Biochemist: The target is acylphosphatase-1, with this sequence: MAEGDTLVSVDYEIFGKVQGVFFRKYTQAEGKKLGLVGWVQNTDRGTVQGQLQGPVSKVRFMQQWLETRGSPKSHIDRANFNNEKVIANLDYSDFQIVK

The starting minibinder is: MTEEDKEELRKEIVELPEEDAEDLLYLLKKGNVQEVEEGLEAFLEFAREHGGKPKHVAIARRLLKRAREIKRAEQ

Predicted structure:
Amino acid sequence: MAEGDTLVSVDYEIFGKVQGVFFRKYTQAEGKKLGLVGWVQNTDRGTVQGQLQGPVSKVRFMQQWLETRGSPKSHIDRANFNNEKVIANLDYSDFQIVK
Amino acid sequence: MTEEDKEELRKEIVELPEEDAEDLLYLLKKGNVQEVEEGLEAFLEFAREHGGKPKHVAIARRLLKRAREIKRAEQ
Repeated sequence: MAEGDTLVSVDYEIFGKVQGVFFRKYTQAEGKKLGLVGWVQNTDRGTVQGQLQGPVSKVRFMQQWLETRGSPKSHIDRANFNNEKVIANLDYSDFQIVK
Repeated sequence: MTEEDKEELRKEIVELPEEDAEDLLYLLKKGNVQEVEEGLEAFLEFAREHGGKPKHVAIARRLLKRAREIKRAEQ
């Protein structure tokens, strides 16, 4: 089975100047553009966290975007990715901003 | 930024979509008009790239003009 066809799920948390800069909205837009599903949320710690699900090649692209780009006014210090696993089915139907 | 300035901006910020208003109110509460200006620029850039309702774009443009006026008055 080709790696690009494999579905994966990964959790993320992004550190830096990532709140008050529309990071969640840009993350949602980029995830949708890549055909990914999941969610994105501001934390009480001042970070942005969430989950990505989709074809592994698109997830890797999204991880690089989260690590190096983000929204135009953001400044990304670090990205943590955890709990990566192969999944048989997507757990979401869209990419949502969660309160 | 004065409390009058903050209230003037807040009244229009709350008419934006909830998530956008949340980000802008976060910046407004900190009281740094430079950051409010930068946030409004980010909102408008997103609207240019992905589309936005004309009503919300118009609100953001008025807010940006006012934030720039407030910034100049503080310098």

Structural biologist: All structures and binding effects here are computed predictions, not measurements.

Biochemist: What does G39Q do, in the binder's third helix?

Structural biologist: That mutant is expected to be a stronger binder. Glycine only grazes target F22, whereas glutamine packs against target V21 and F22, probably filling empty space. Nearby, binder E35 replaces E38 in a salt bridge to target K17, while binder E41 loses target K73 and binder A42 leaves F22. This becomes the working design.

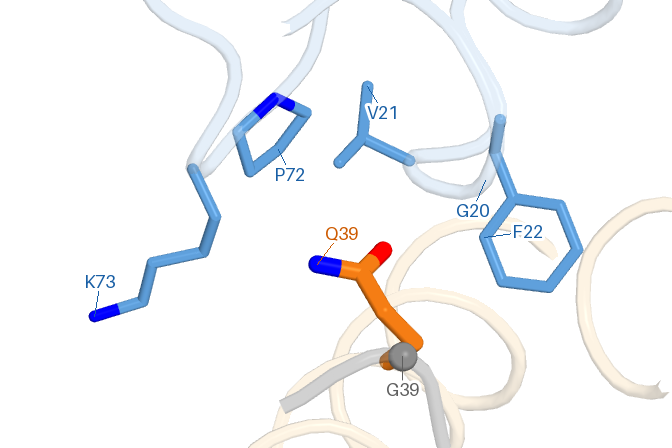
G39Q, with the old side chain in gray, the new one in orange, and target G20, V21, F22, P72 and K73 in blue. In every panel, a dashed line is a polar contact in that particular model; some don't hold up in repeat predictions, and the text doesn't count them.

Biochemist: And E15K, in the first helix?

Structural biologist: Predicted affinity is about the same. Neither side chain makes lasting contact with the target, which may be why the charge reversal is tolerated. Binder H50 loses its contact with target A29 at no apparent cost. The edit isn't kept.

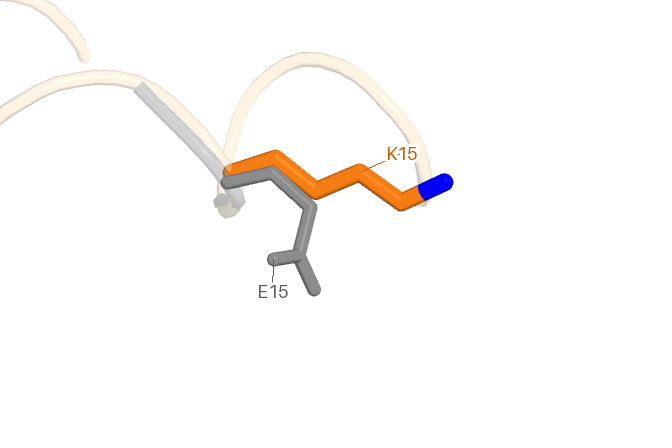
E15K, with no target residue near enough to draw.

Biochemist: What about H50I, in the third helix?

Structural biologist: Predicted affinity is far lower. Histidine rests against target A29, but with isoleucine the binder can't be placed reliably, so I have no new contacts to interpret. H50 stays.

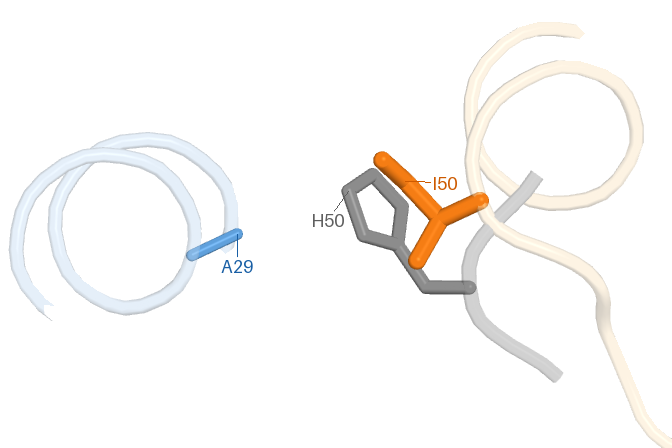
H50I beside target A29.

Biochemist: How does the binder's Y26D fare?

Structural biologist: It is expected to be a much weaker binder. In the working design, this second-helix tyrosine lies against Q19 and G20 in a target loop. The mutant's binding mode is uncertain, but a short, charged aspartate is plausibly a poor substitute for a broad ring covering that loop. Tyrosine remains.

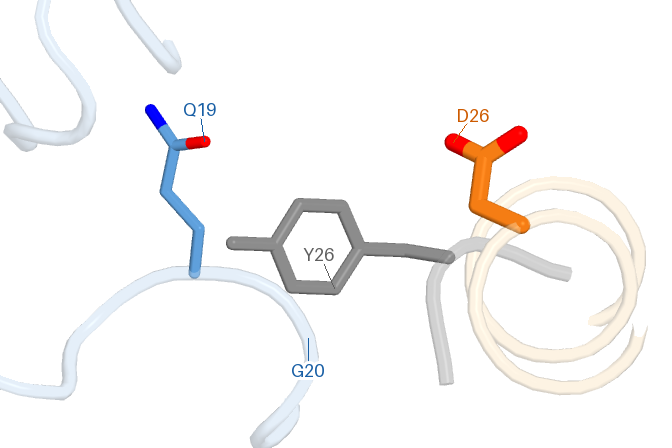
Binder Y26D with target Q19 and G20.

Biochemist: What happens with E22K, on the same helix?

Structural biologist: Predicted affinity drops sharply, so the edit is set aside. Binder E22 forms a salt bridge with target R24. Lysine would put like charges together, a likely cause, although there is no trustworthy model of the mutant complex to show it.

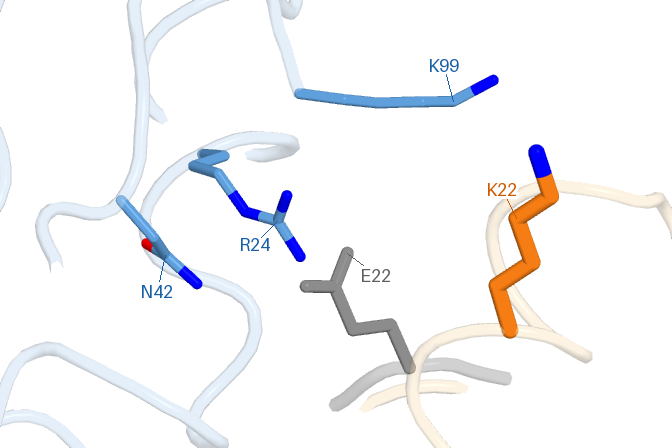
E22K with target R24, N42 and K99.

Biochemist: And E38A, in the third helix?

Structural biologist: This one is expected to be a weaker binder. Glutamate only brushes target K73, while alanine packs against it. Binder Q39 also reaches K73, and binder E22 gains a salt bridge to target K99. Those gains don't explain the decline; perhaps negative charge near the target's lysines helps even without a steady salt bridge. E38 is retained.

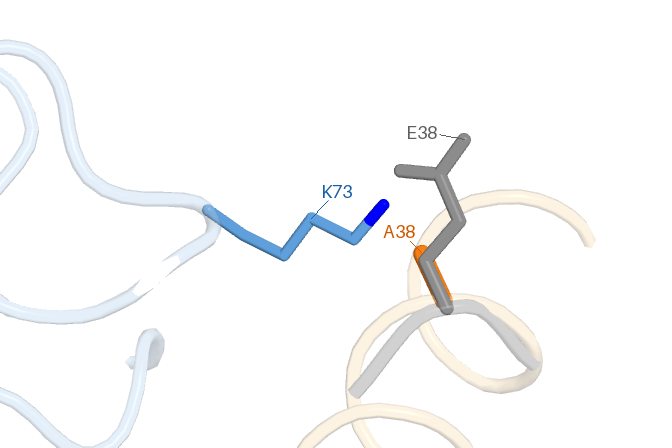
E38A next to target K73.

Biochemist: Back at binder position 50, what does H50V give?

Structural biologist: Much lower predicted affinity, and histidine again stays. No dependable complex emerges to show whether valine keeps the contact with target A29. Valine and isoleucine both branch close to the backbone, which can strain a helix, so the trouble may lie in the binder's own fold.

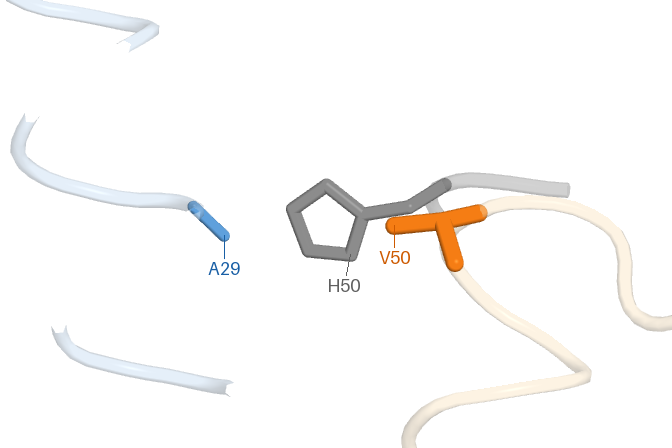
H50V beside target A29.

Biochemist: What about E19D, in the second helix?

Structural biologist: Predicted affinity is higher. Glutamate packs against target I97. Aspartate keeps that contact, adds a salt bridge to target R24, and hydrogen-bonds to the same arginine through its backbone. Being one carbon shorter seems to put the charge where R24 can use it. E19D joins G39Q in the working design.

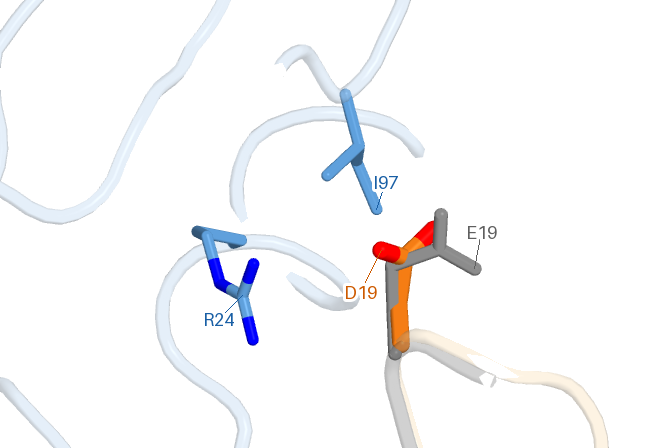
E19D with target R24 and I97.

Biochemist: How does E15K behave on that background?

Structural biologist: It leaves predicted affinity essentially unchanged. As before, neither glutamate nor lysine settles against the target, and the working design keeps E15.

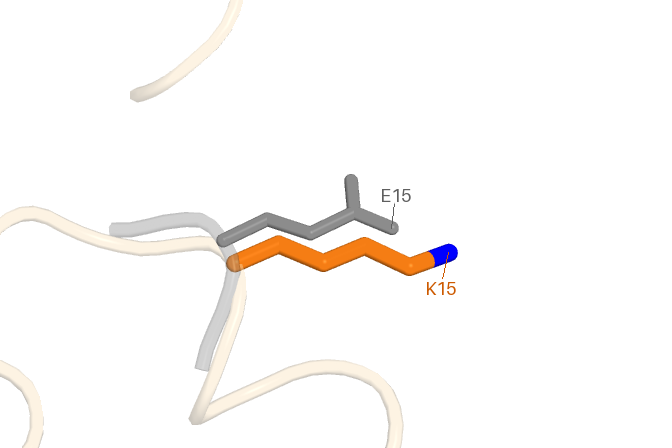
E15K, with no target residue within drawing distance.

Biochemist: And D23L, in the second helix?

Structural biologist: A far weaker binder is expected. Binder D23 packs against target G20 and F22, hydrogen-bonds to the backbone of F22, and forms a salt bridge with target R24. The mutant's placement is unresolved, but leucine's side chain can't supply those polar interactions, which probably accounts for the loss. Aspartate stays.

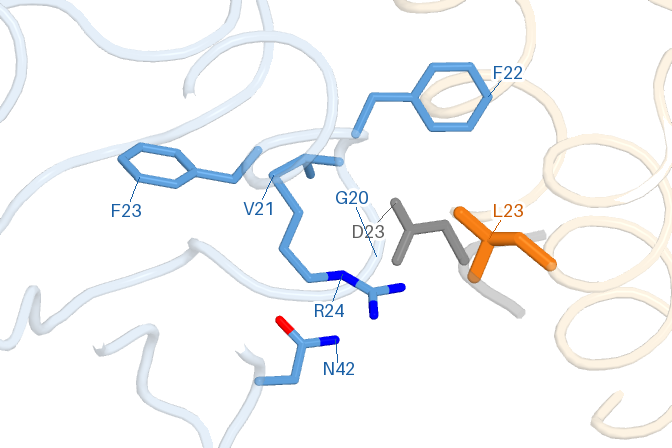
D23L with target G20, V21, F22, F23, R24 and N42.

Biochemist: What does E22R do?

Structural biologist: Predicted affinity is much lower, so it isn't carried forward. As with lysine, no convincing bound arrangement appears. Both edits replace the acidic partner of target R24 with a positive side chain, suggesting that charge is the problem.

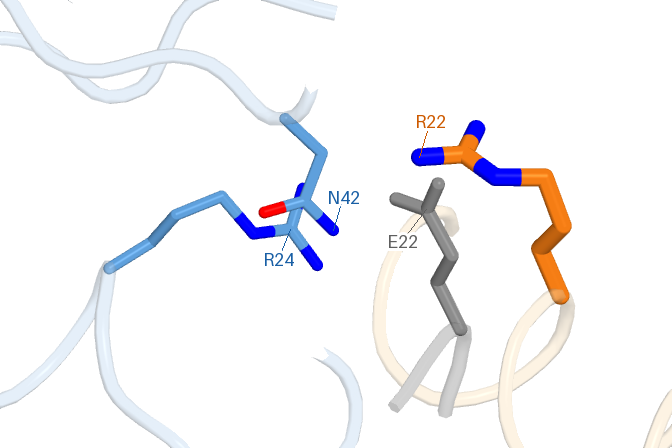
E22R with target R24 and N42.

Biochemist: How about F46W, in the third helix?

Structural biologist: The mutant is expected to be a weaker binder. Like phenylalanine, tryptophan sits against K25, Y26 and A29 on a target helix, but the hydrogen bond from binder A42's backbone to target Y26 disappears. The larger ring may disturb how the helices meet. F46 is kept.

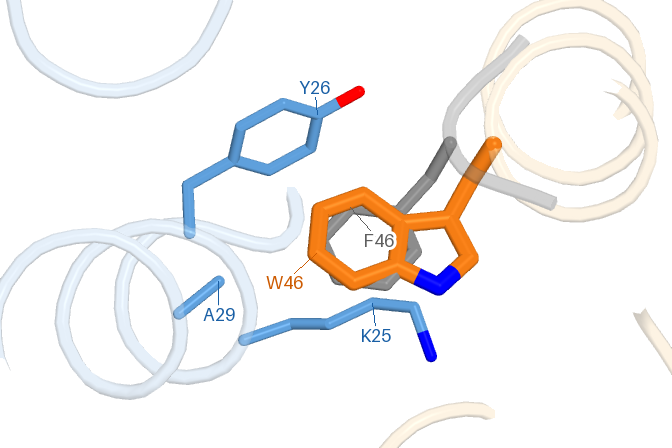
F46W against target K25, Y26 and A29.

Biochemist: What if Q39G restores the starting residue there?

Structural biologist: Predicted affinity falls a long way. Glutamine's packing against target V21 and F22 shrinks to a faint touch on F22, and binder E35 loses its salt bridge to target K17. Binder A42, E45 and F46 pick up interactions with target F22, P72 and Y26, respectively, but these apparently don't compensate. Q39 stays.

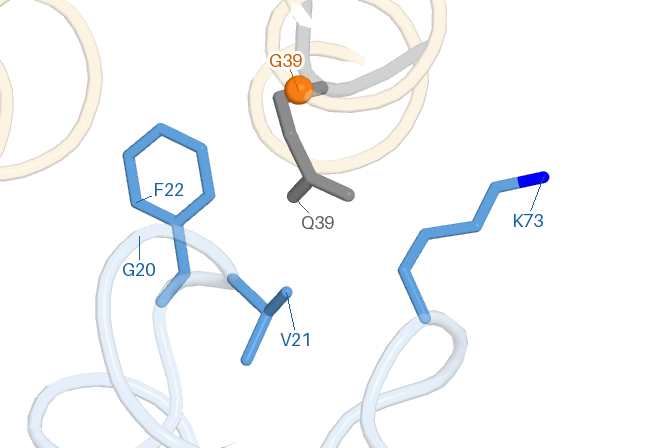
Q39G with target G20, V21, F22 and K73.

Biochemist: And F46Y?

Structural biologist: That is expected to be a much weaker binder, and it is dropped. Tyrosine meets target K25, Y26 and A29 just as phenylalanine does, so the contacts offer no explanation. One possibility is that the added hydroxyl is partly buried without a hydrogen-bond partner.

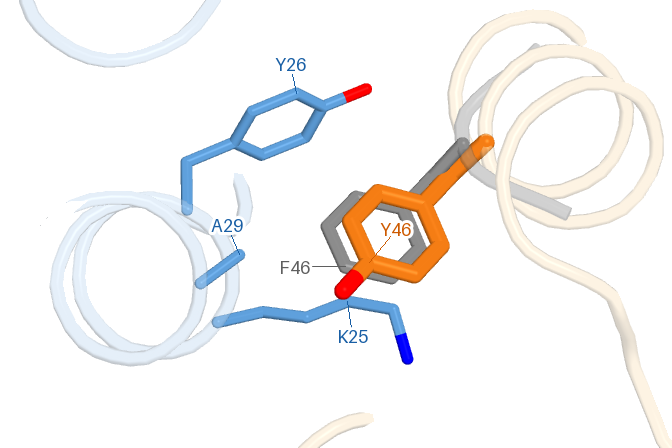
F46Y against target K25, Y26 and A29.

Biochemist: What comes of D20Q, in the second helix?

Structural biologist: Far lower predicted affinity. Glutamine preserves the packing against target F22 and K25 but loses the salt bridge to K25. Binder D19 also loses its bridge to target R24, and binder Y26 leaves target G20, though binder A42 gains contact with F22. The charge may help hold this whole stretch in place, and D20 remains.

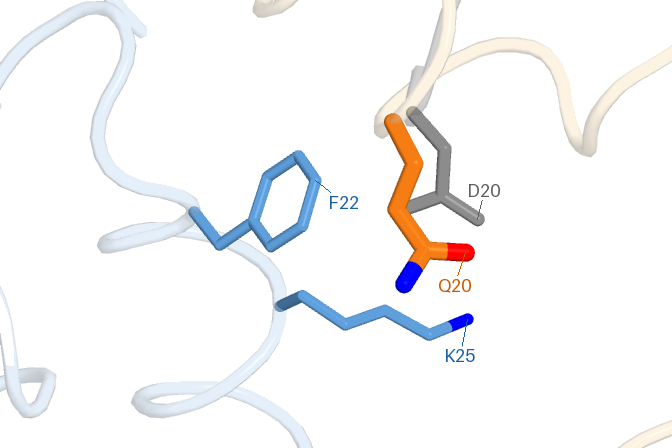
D20Q with target F22 and K25.

Biochemist: Next door, what about D19V?

Structural biologist: It is expected to bind far more weakly, so aspartate is retained. Valine still touches target I97, but the salt bridge and backbone hydrogen bond to target R24 are gone. Since glutamate, aspartate and valine all reach I97, engaging R24 appears to be what sets aspartate apart.

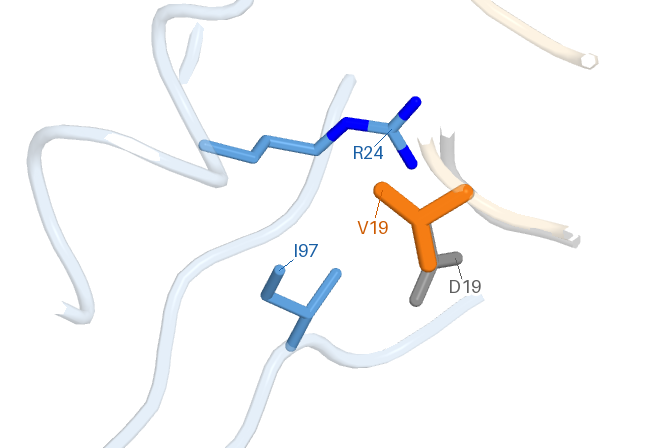
D19V with target R24 and I97.

Biochemist: How does A42V do, in the third helix?

Structural biologist: A stronger binder is expected. Alanine contributes a backbone hydrogen bond to target Y26; valine instead packs among target F22, Y26 and P72. Its extra methyl groups probably fill a hydrophobic recess, outweighing any cost of branching in a helix. A42V enters the working design.

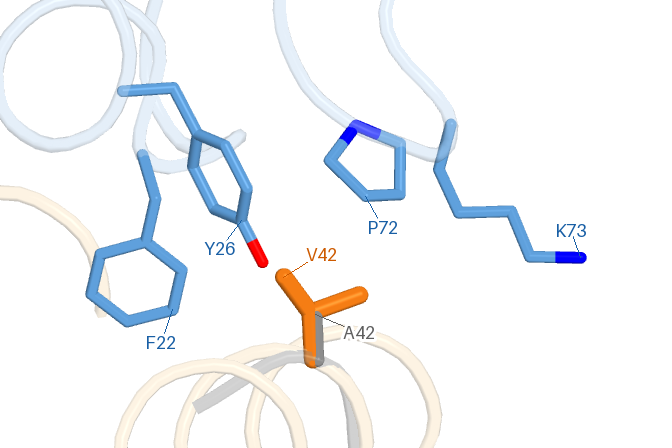
A42V with target F22, Y26, P72 and K73.

Biochemist: And F46E?

Structural biologist: Predicted affinity is lower. Glutamate makes a salt bridge to target K25 but gives up the ring's packing against target K25, Y26 and A29. Binder D19 also loses its bonds to target R24, and binder V42 comes away from target Y26. The new charge pair seems too little in exchange, so phenylalanine stays.

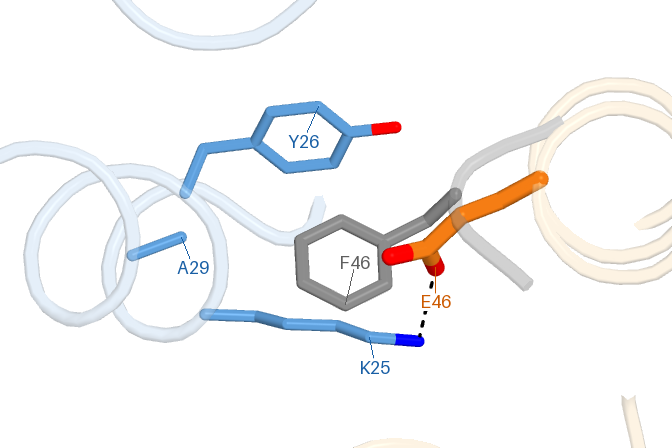
F46E with target K25, Y26 and A29.

Biochemist: Which design comes out best overall?

Structural biologist: The one carrying E19D/G39Q/A42V. Its interface is modelled with confidence, and its predicted affinity is far higher than the starting design's. Its sequence is: MTEEDKEELRKEIVELPEDDAEDLLYLLKKGNVQEVEEQLEVFLEFAREHGGKPKHVAIARRLLKRAREIKRAEQ

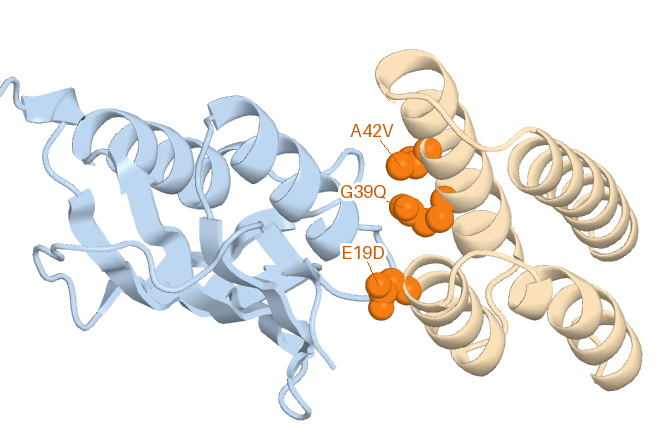
The whole final complex, with the target in pale blue, the binder in pale orange, and side chains that differ from the start as orange spheres.

Biochemist: So what does this target want from a binder?

Structural biologist: The predictions favor an acidic second helix facing the target's positive charges: aspartates at binder positions 19 and 23 and glutamate at 22 for target R24, and aspartate at 20 for target K25. They also favor keeping binder Y26 over the target's Q19 and G20.

On the third helix, they favor closely fitted packing: binder Q39 against target V21 and F22, binder V42 among target F22, Y26 and P72, and binder F46 along the target helix. Binder L24 and F43 also surround target F22, though neither is varied here.

Predicted affinity suffers with a positive charge at binder position 22, the neutral replacements tried at 19, 20, 23 and 38, aspartate at 26, glycine at 39, or a larger or more polar residue at 46. The predictions also disfavor valine and isoleucine at 50, even though H50 isn't among the final design's contacts. Position 15, away from the interface, appears to accept either charge.